Sequence variants of a minibinder against a DUF488 protein

The target was a DUF488 domain-containing protein from Corynebacterium.

Target sequence: MSDMKLFTVGYSKKSAEEFFDLLRDNGVKRVVDIRRHNTNQLAGFTKQDDLAWFLDVIVGIDYEHVLELAPSEELMHAYRKEGLPFDEFAEKLRKQFDDRKMPTKATFDCAALLCSEADPSTCHRLVAAEYLAEKWSGVEVIHL

Starting binder: QRTEKEIQIELDSIFDFLSFVIERYGVDLMIKALKRLYRNAEEEIKEAALKTYMEVYDSWLRRQ

Predicted complex (target, then binder):
């Protein structure tokens, strides 16, 4: 039996209505932004300062930017530009996580890990969610 | 340097978002949302973003 829910969400290929309704209808209390670069985004409402305000005023949801769960620039480049396979990317990313000081379990209770991709299966949010669920007992991962 | 296609994708997203806000929450919140988007927008898209707002508002008025 799980004792907390950890969500993931991407904004690509979703209407704003769909994005905000998913968060509200699933009881998300905090968006944890794990994008390394979140100030120049193609979805115009997801730039860091704007998104934090919109989450608060539209759905009453908290916002936190957690770079500790983002890949380094070098690792992002290897994956996106140099053809590093996802399995190797995931392995290297987990080692980066091991070397970082993570926020507490409380940060992630009813939180949604945010990145841009529509499909979680090739996104670092999958790796981050699985990593956290392995480190703590009782975590149910739900990909929105 | 953003391409014309990338700029249009962002403008389409702004249109969708502001349409959602005005339909669900009304014009007052939509104006506040626009002010934040405009204040934080890069200079190259500010005029187009304002134009997008006018299109959202005109479309909404026609449906009232």

Every structure and binding effect described here was predicted by computation, not measured.

Round 1 combined R2K and R36Q, and the complex was predicted to form more readily than with the starting binder. On the binder's second helix, Arg36 had hydrogen-bonded to the backbone of target Asp49 and rested on Trp53. The shorter Gln36 bonded to target Asp50 and lay against Asp50, Trp53 and Phe54. Near the binder's N-terminus, Lys2 hydrogen-bonded to target Asn40, which Arg2 had only grazed, although it sat near the like charge of target Lys47. Either mutation could have supplied the gain, and the pair became the reference, the design to beat.

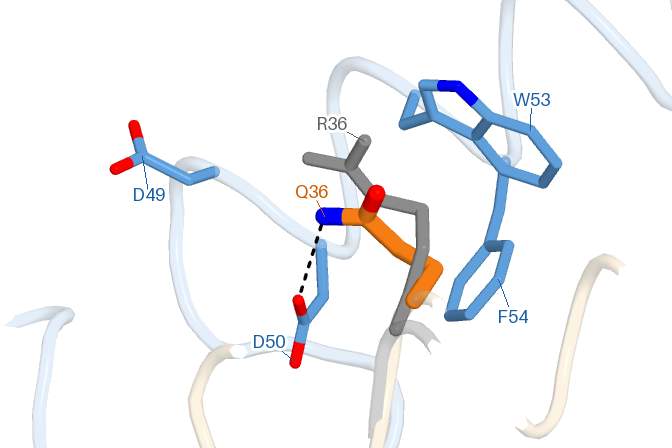
R36Q beside target Asp49, Asp50, Trp53 and Phe54, with the old side chain gray, the new one orange and target residues blue. Dashes in these pictures mark polar contacts in a single prediction; the discussion ignores those that don't recur across predictions.

Once F17R was introduced in round 2, the predicted interaction weakened sharply. Phe17, on the binder's first helix, had nestled among target Ala16, Phe20, Phe45, Phe54 and Ile58. The variant could not be placed reliably, probably because burying a charge in that hydrophobic patch is costly. Phe17 stayed.

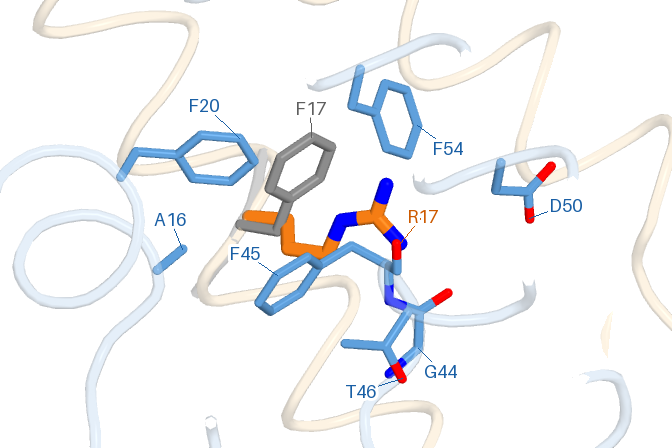
F17R laid onto the earlier design's pose, near target Ala16, Phe20, Phe45 and Phe54.

In round 3, predicted binding after I14Q was better than that of the reference. Ile14, on the binder's first helix, had touched Gly44 in a target loop. Gln14 kept that contact and added a hydrogen bond to the glycine's backbone, suggesting that a polar side chain suited this spot better than a greasy one. The mutation was carried forward.

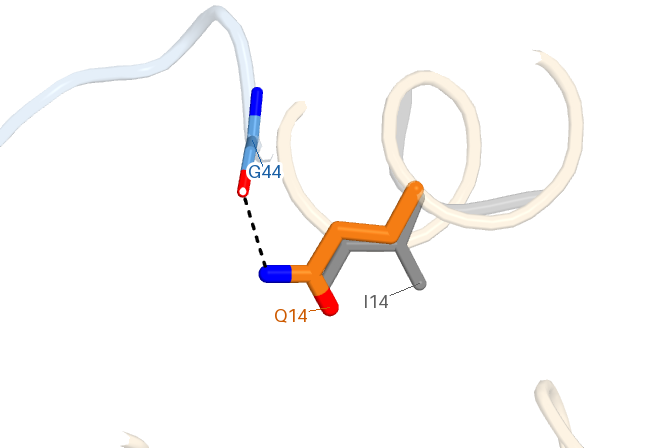
I14Q beside target Gly44.

Round 4 tested L37W, and predicted affinity went steeply down. Leu37, on the binder's second helix, had packed against target Phe54. Tryptophan lost that contact and only brushed target Gly44 and Asp50, while binder Asn40 stopped packing against Asp50. The large ring probably did not fit, and leucine was retained.

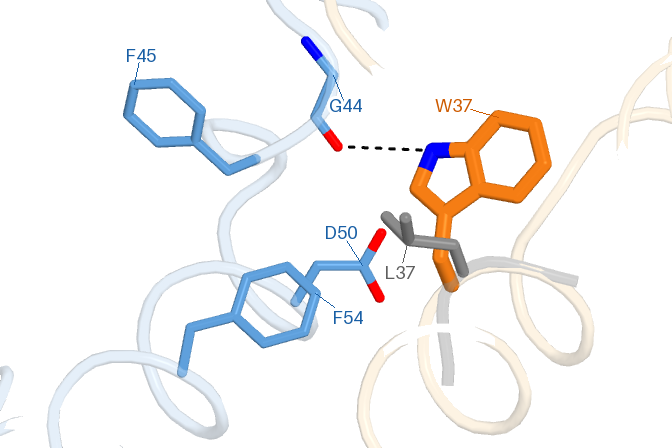
L37W near target Gly44, Phe45, Asp50 and Phe54.

When the binder underwent F17L in round 5, its complex was predicted to form less readily. Leu17 still met most of the hydrophobic patch but no longer reached target Ile58. Contacts also shifted elsewhere, with binder Lys2 losing its bond to target Asn40. Hydrophobicity apparently could not make up for the ring's size and shape, so the reference stood.

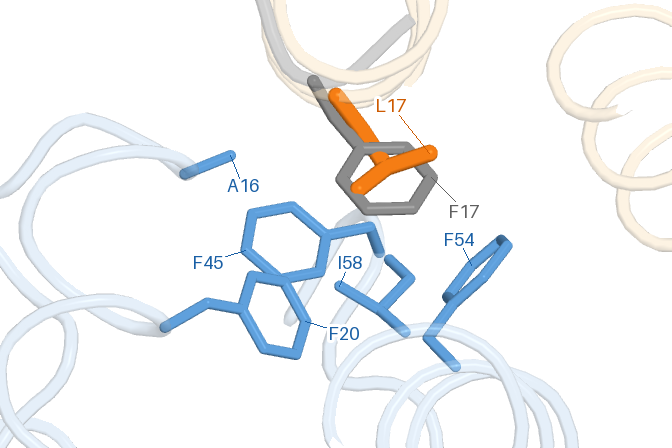
F17L among target Ala16, Phe20, Phe45, Phe54 and Ile58.

With Q14H in round 6, the modelled interaction persisted at about the same strength. Binder His14 lay against target Gly44 without glutamine's hydrogen bond. This suggested that polarity or shape, more than that particular bond, gave the advantage over isoleucine. The reference kept Gln14.

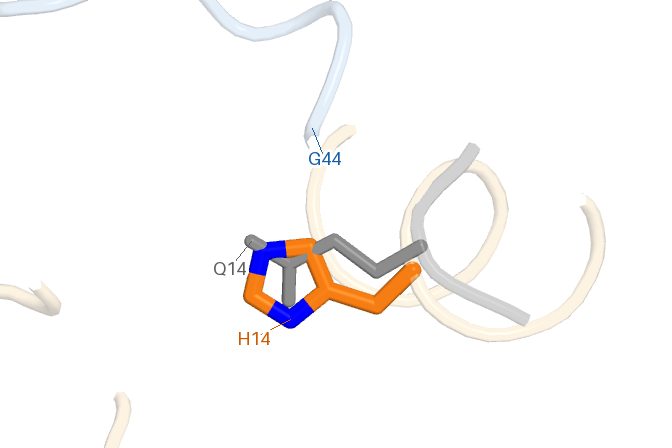
Q14H beside target Gly44.

Round 7 paired K2A with F20V, and predicted binding was far worse than that of the reference. Binder Lys2 had bonded to target Asn40, and Phe20 on the binder's first helix had covered target Ala16, Glu17 and Phe20. Alanine's side chain cannot hydrogen-bond and valine covers less surface, but no dependable complex emerged and the two effects could not be separated. Both mutations were dropped.

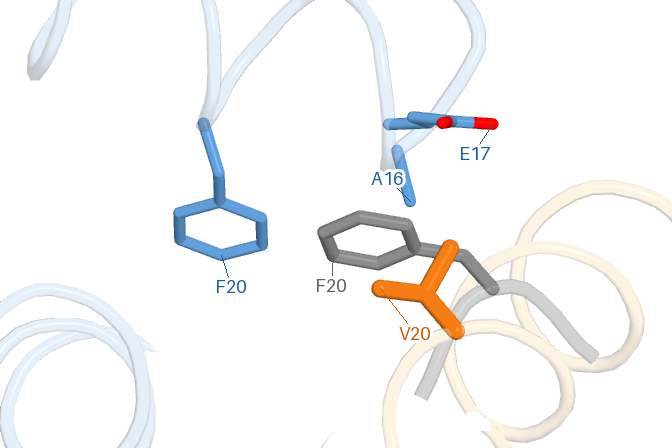
F20V near target Ala16, Glu17 and Phe20.

For S13F with Q36I in round 8, the affinity prediction pointed sharply down. Ser13, on the binder's first helix, had touched target Ala43 and bonded to the backbone of Gly44, while binder Gln36 had bonded to target Asp50. A phenyl ring may have crowded the target loop, though with two changes and no trustworthy structure the cause remained open. Neither was kept.

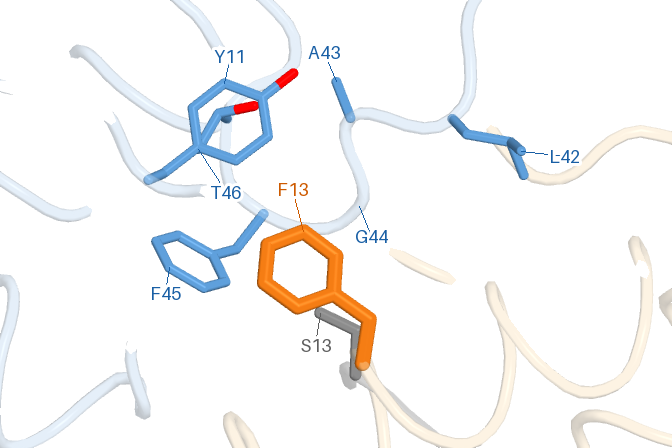
S13F near target Tyr11 and the stretch from Leu42 to Thr46.

With L29F in round 9, the complex was expected to form less readily. Leu29, on the binder's second helix, had only skimmed target Val57 and Ile58, whereas phenylalanine settled against both. The added contact did not explain the decline, and Leu29 stayed.

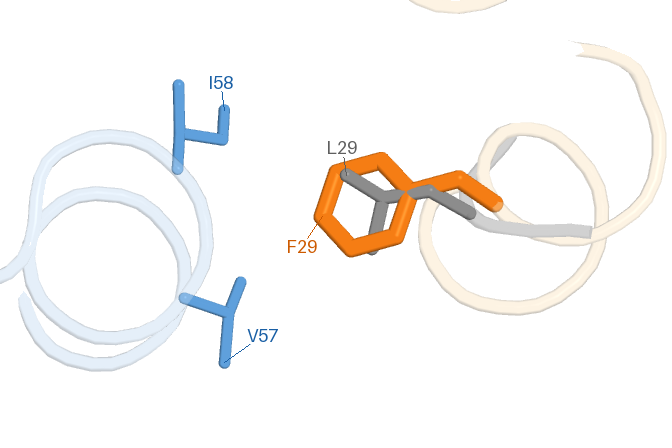
L29F beside target Val57 and Ile58.

Once Q36A was made in round 10, the computed interaction weakened greatly. Binder Ala36 still touched target Trp53 and Phe54 but lost both the hydrogen bond and the packing with Asp50. A methyl group seemed too small to span this site, and the reference was unchanged.

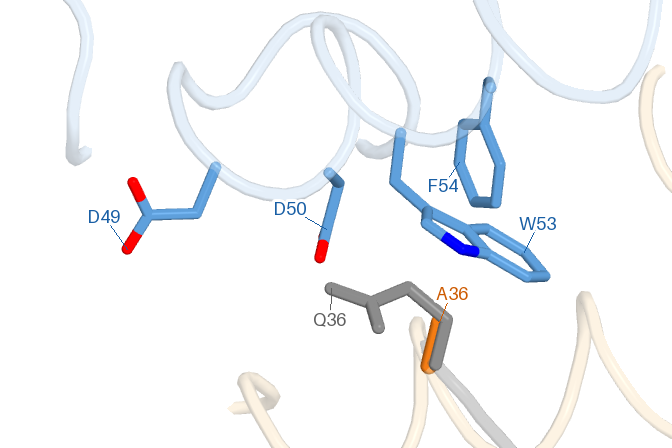
Q36A near target Asp49, Asp50, Trp53 and Phe54.

In round 11, predicted binding after S13I was worse than that of the reference. Binder Ile13 leaned on target Gly44 and Phe45, giving up serine's contact with Ala43 and its bond to the Gly44 backbone. Binder Lys2 also lost its bond to target Asn40. A small polar residue appeared to fit this loop better, and Ser13 remained.

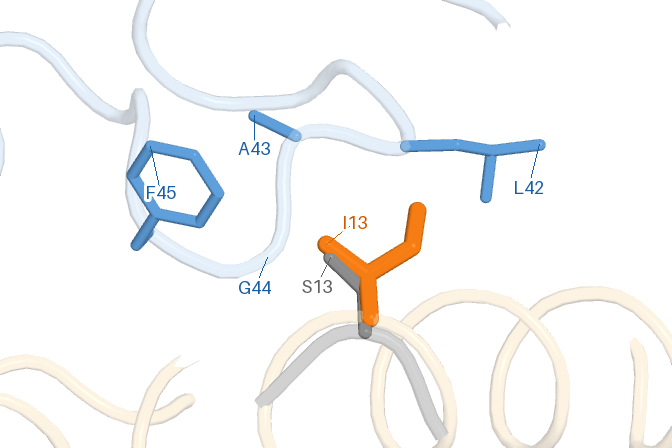
S13I beside target Leu42, Ala43, Gly44 and Phe45.

Round 12 brought E10V and F20H together, and predicted affinity fell a long way. Glu10, on the binder's first helix, had rested on target Leu42 and formed a salt bridge with Lys47. Valine removed that charge, while histidine put a smaller, more polar ring in place of binder Phe20. Either could have hurt, and the variant had no reliable binding position. Both were discarded.

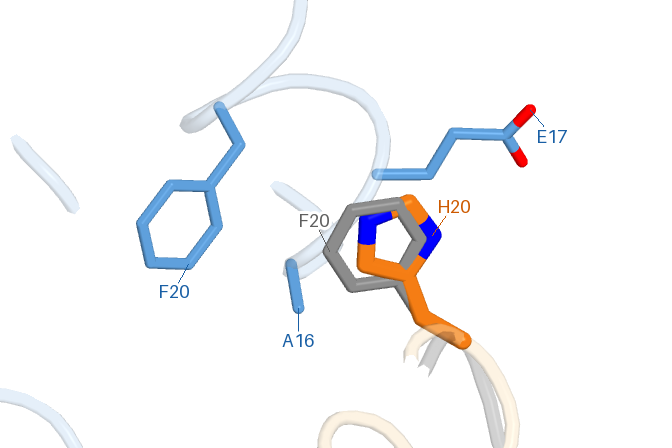
F20H near target Ala16, Glu17 and Phe20.

When the binder underwent R39K and A48G in round 13, its complex was predicted to form more readily. Neither position 39 on its second helix nor position 48 on its third made lasting contact with the target, before or after. The contacts thus offered no explanation, and neither mutation could be credited alone. Both entered the reference.

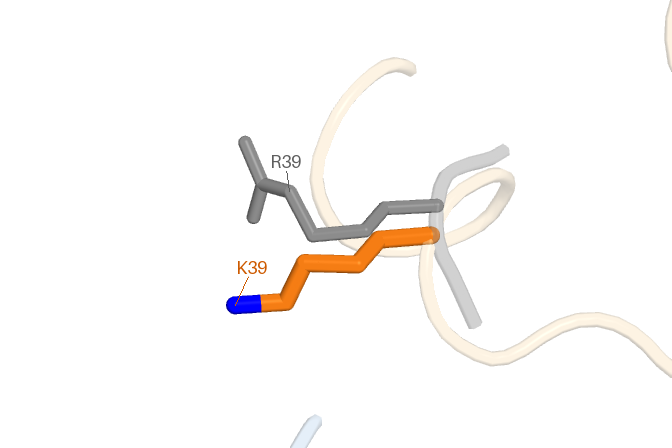
R39K, with no target residue close enough to be drawn.

After Q36V was introduced in round 14, the predicted interaction held roughly steady. Binder Val36 made no hydrogen bond but still packed against target Asp50, Trp53 and Phe54. Set beside the alanine result, this implied that enough bulk to reach Asp50 mattered more than bonding to it. Gln36 was retained.

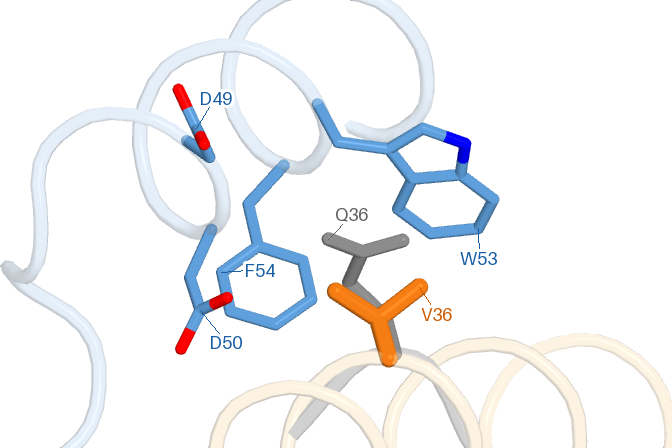
Q36V near target Asp49, Asp50, Trp53 and Phe54.

In round 15, computed binding after F17Q was far worse than that of the reference. No convincing complex was obtained. Glutamine is neutral, so the target's hydrophobic patch seemed to disfavor polar groups as well as charged ones. The binder kept Phe17.

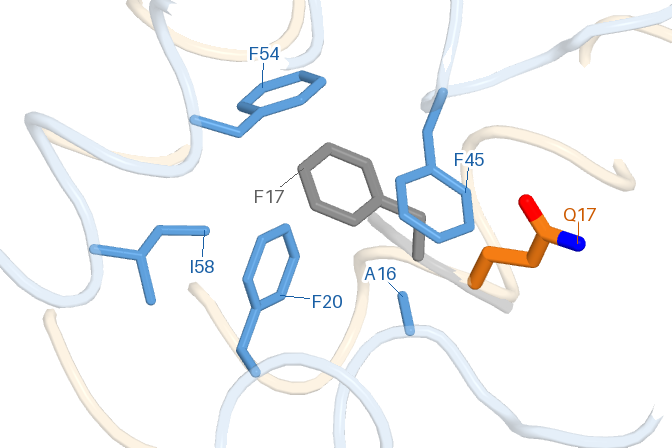
F17Q among target Ala16, Phe20, Phe45, Phe54 and Ile58.

Round 16 combined F15R with Q36L, and predicted affinity was essentially flat. Position 15, on the binder's first helix, had no consistent target contact with either residue. Binder Leu36 lay against target Asp50, Trp53 and Phe54 as valine had, again suggesting that packing could suffice there. Neither mutation was adopted.

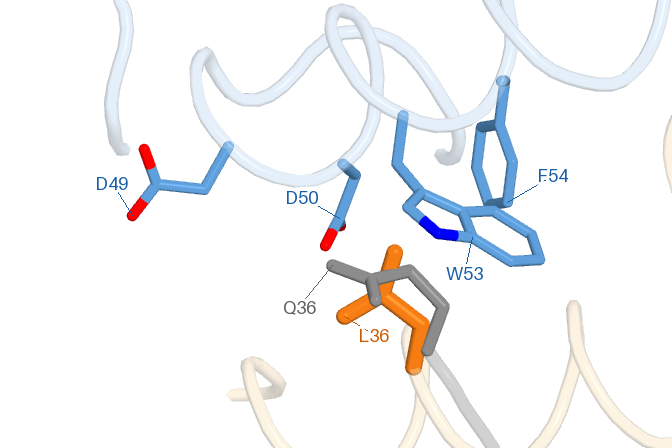
Q36L near target Asp49, Asp50, Trp53 and Phe54.

The best design overall came from round 13. It carried R2K, I14Q, R36Q, R39K and A48G, and was predicted to bind far better than the starting binder, with a confidently modelled interface.

Final binder: QKTEKEIQIELDSQFDFLSFVIERYGVDLMIKALKQLYKNAEEEIKEGALKTYMEVYDSWLRRQ

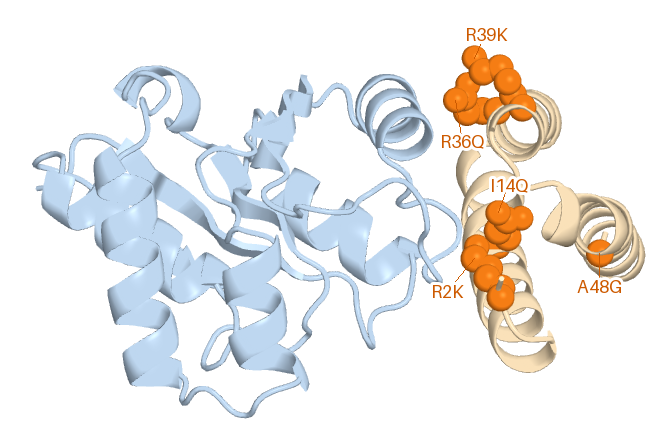
The final complex, with the target pale blue, the binder pale orange and side chains that differ from the start as orange spheres.

The predictions favored a binder with a closely fitted hydrophobic center. Binder Phe17 outperformed leucine and far outperformed arginine and glutamine against the patch around target Phe20, Phe45 and Phe54. Binder position 37 preferred leucine to tryptophan. Position 36 did well with glutamine, valine or leucine, each spanning target Asp50, Trp53 and Phe54. Binder Phe20 also looked worth keeping, although it was only changed alongside other residues.

Along the target loop around Gly44, the predictions favored polar binder residues: a small serine at 13, and glutamine or histidine at 14. In the final model, binder Lys2, Asp16 and Asn40 added hydrogen bonds, while binder Arg24 and Glu42 formed salt bridges, though none was tested alone. The changes to avoid, by these predictions, were polarity or charge at binder position 17, a side chain as small as alanine at 36, and extra bulk at 13, 29 or 37.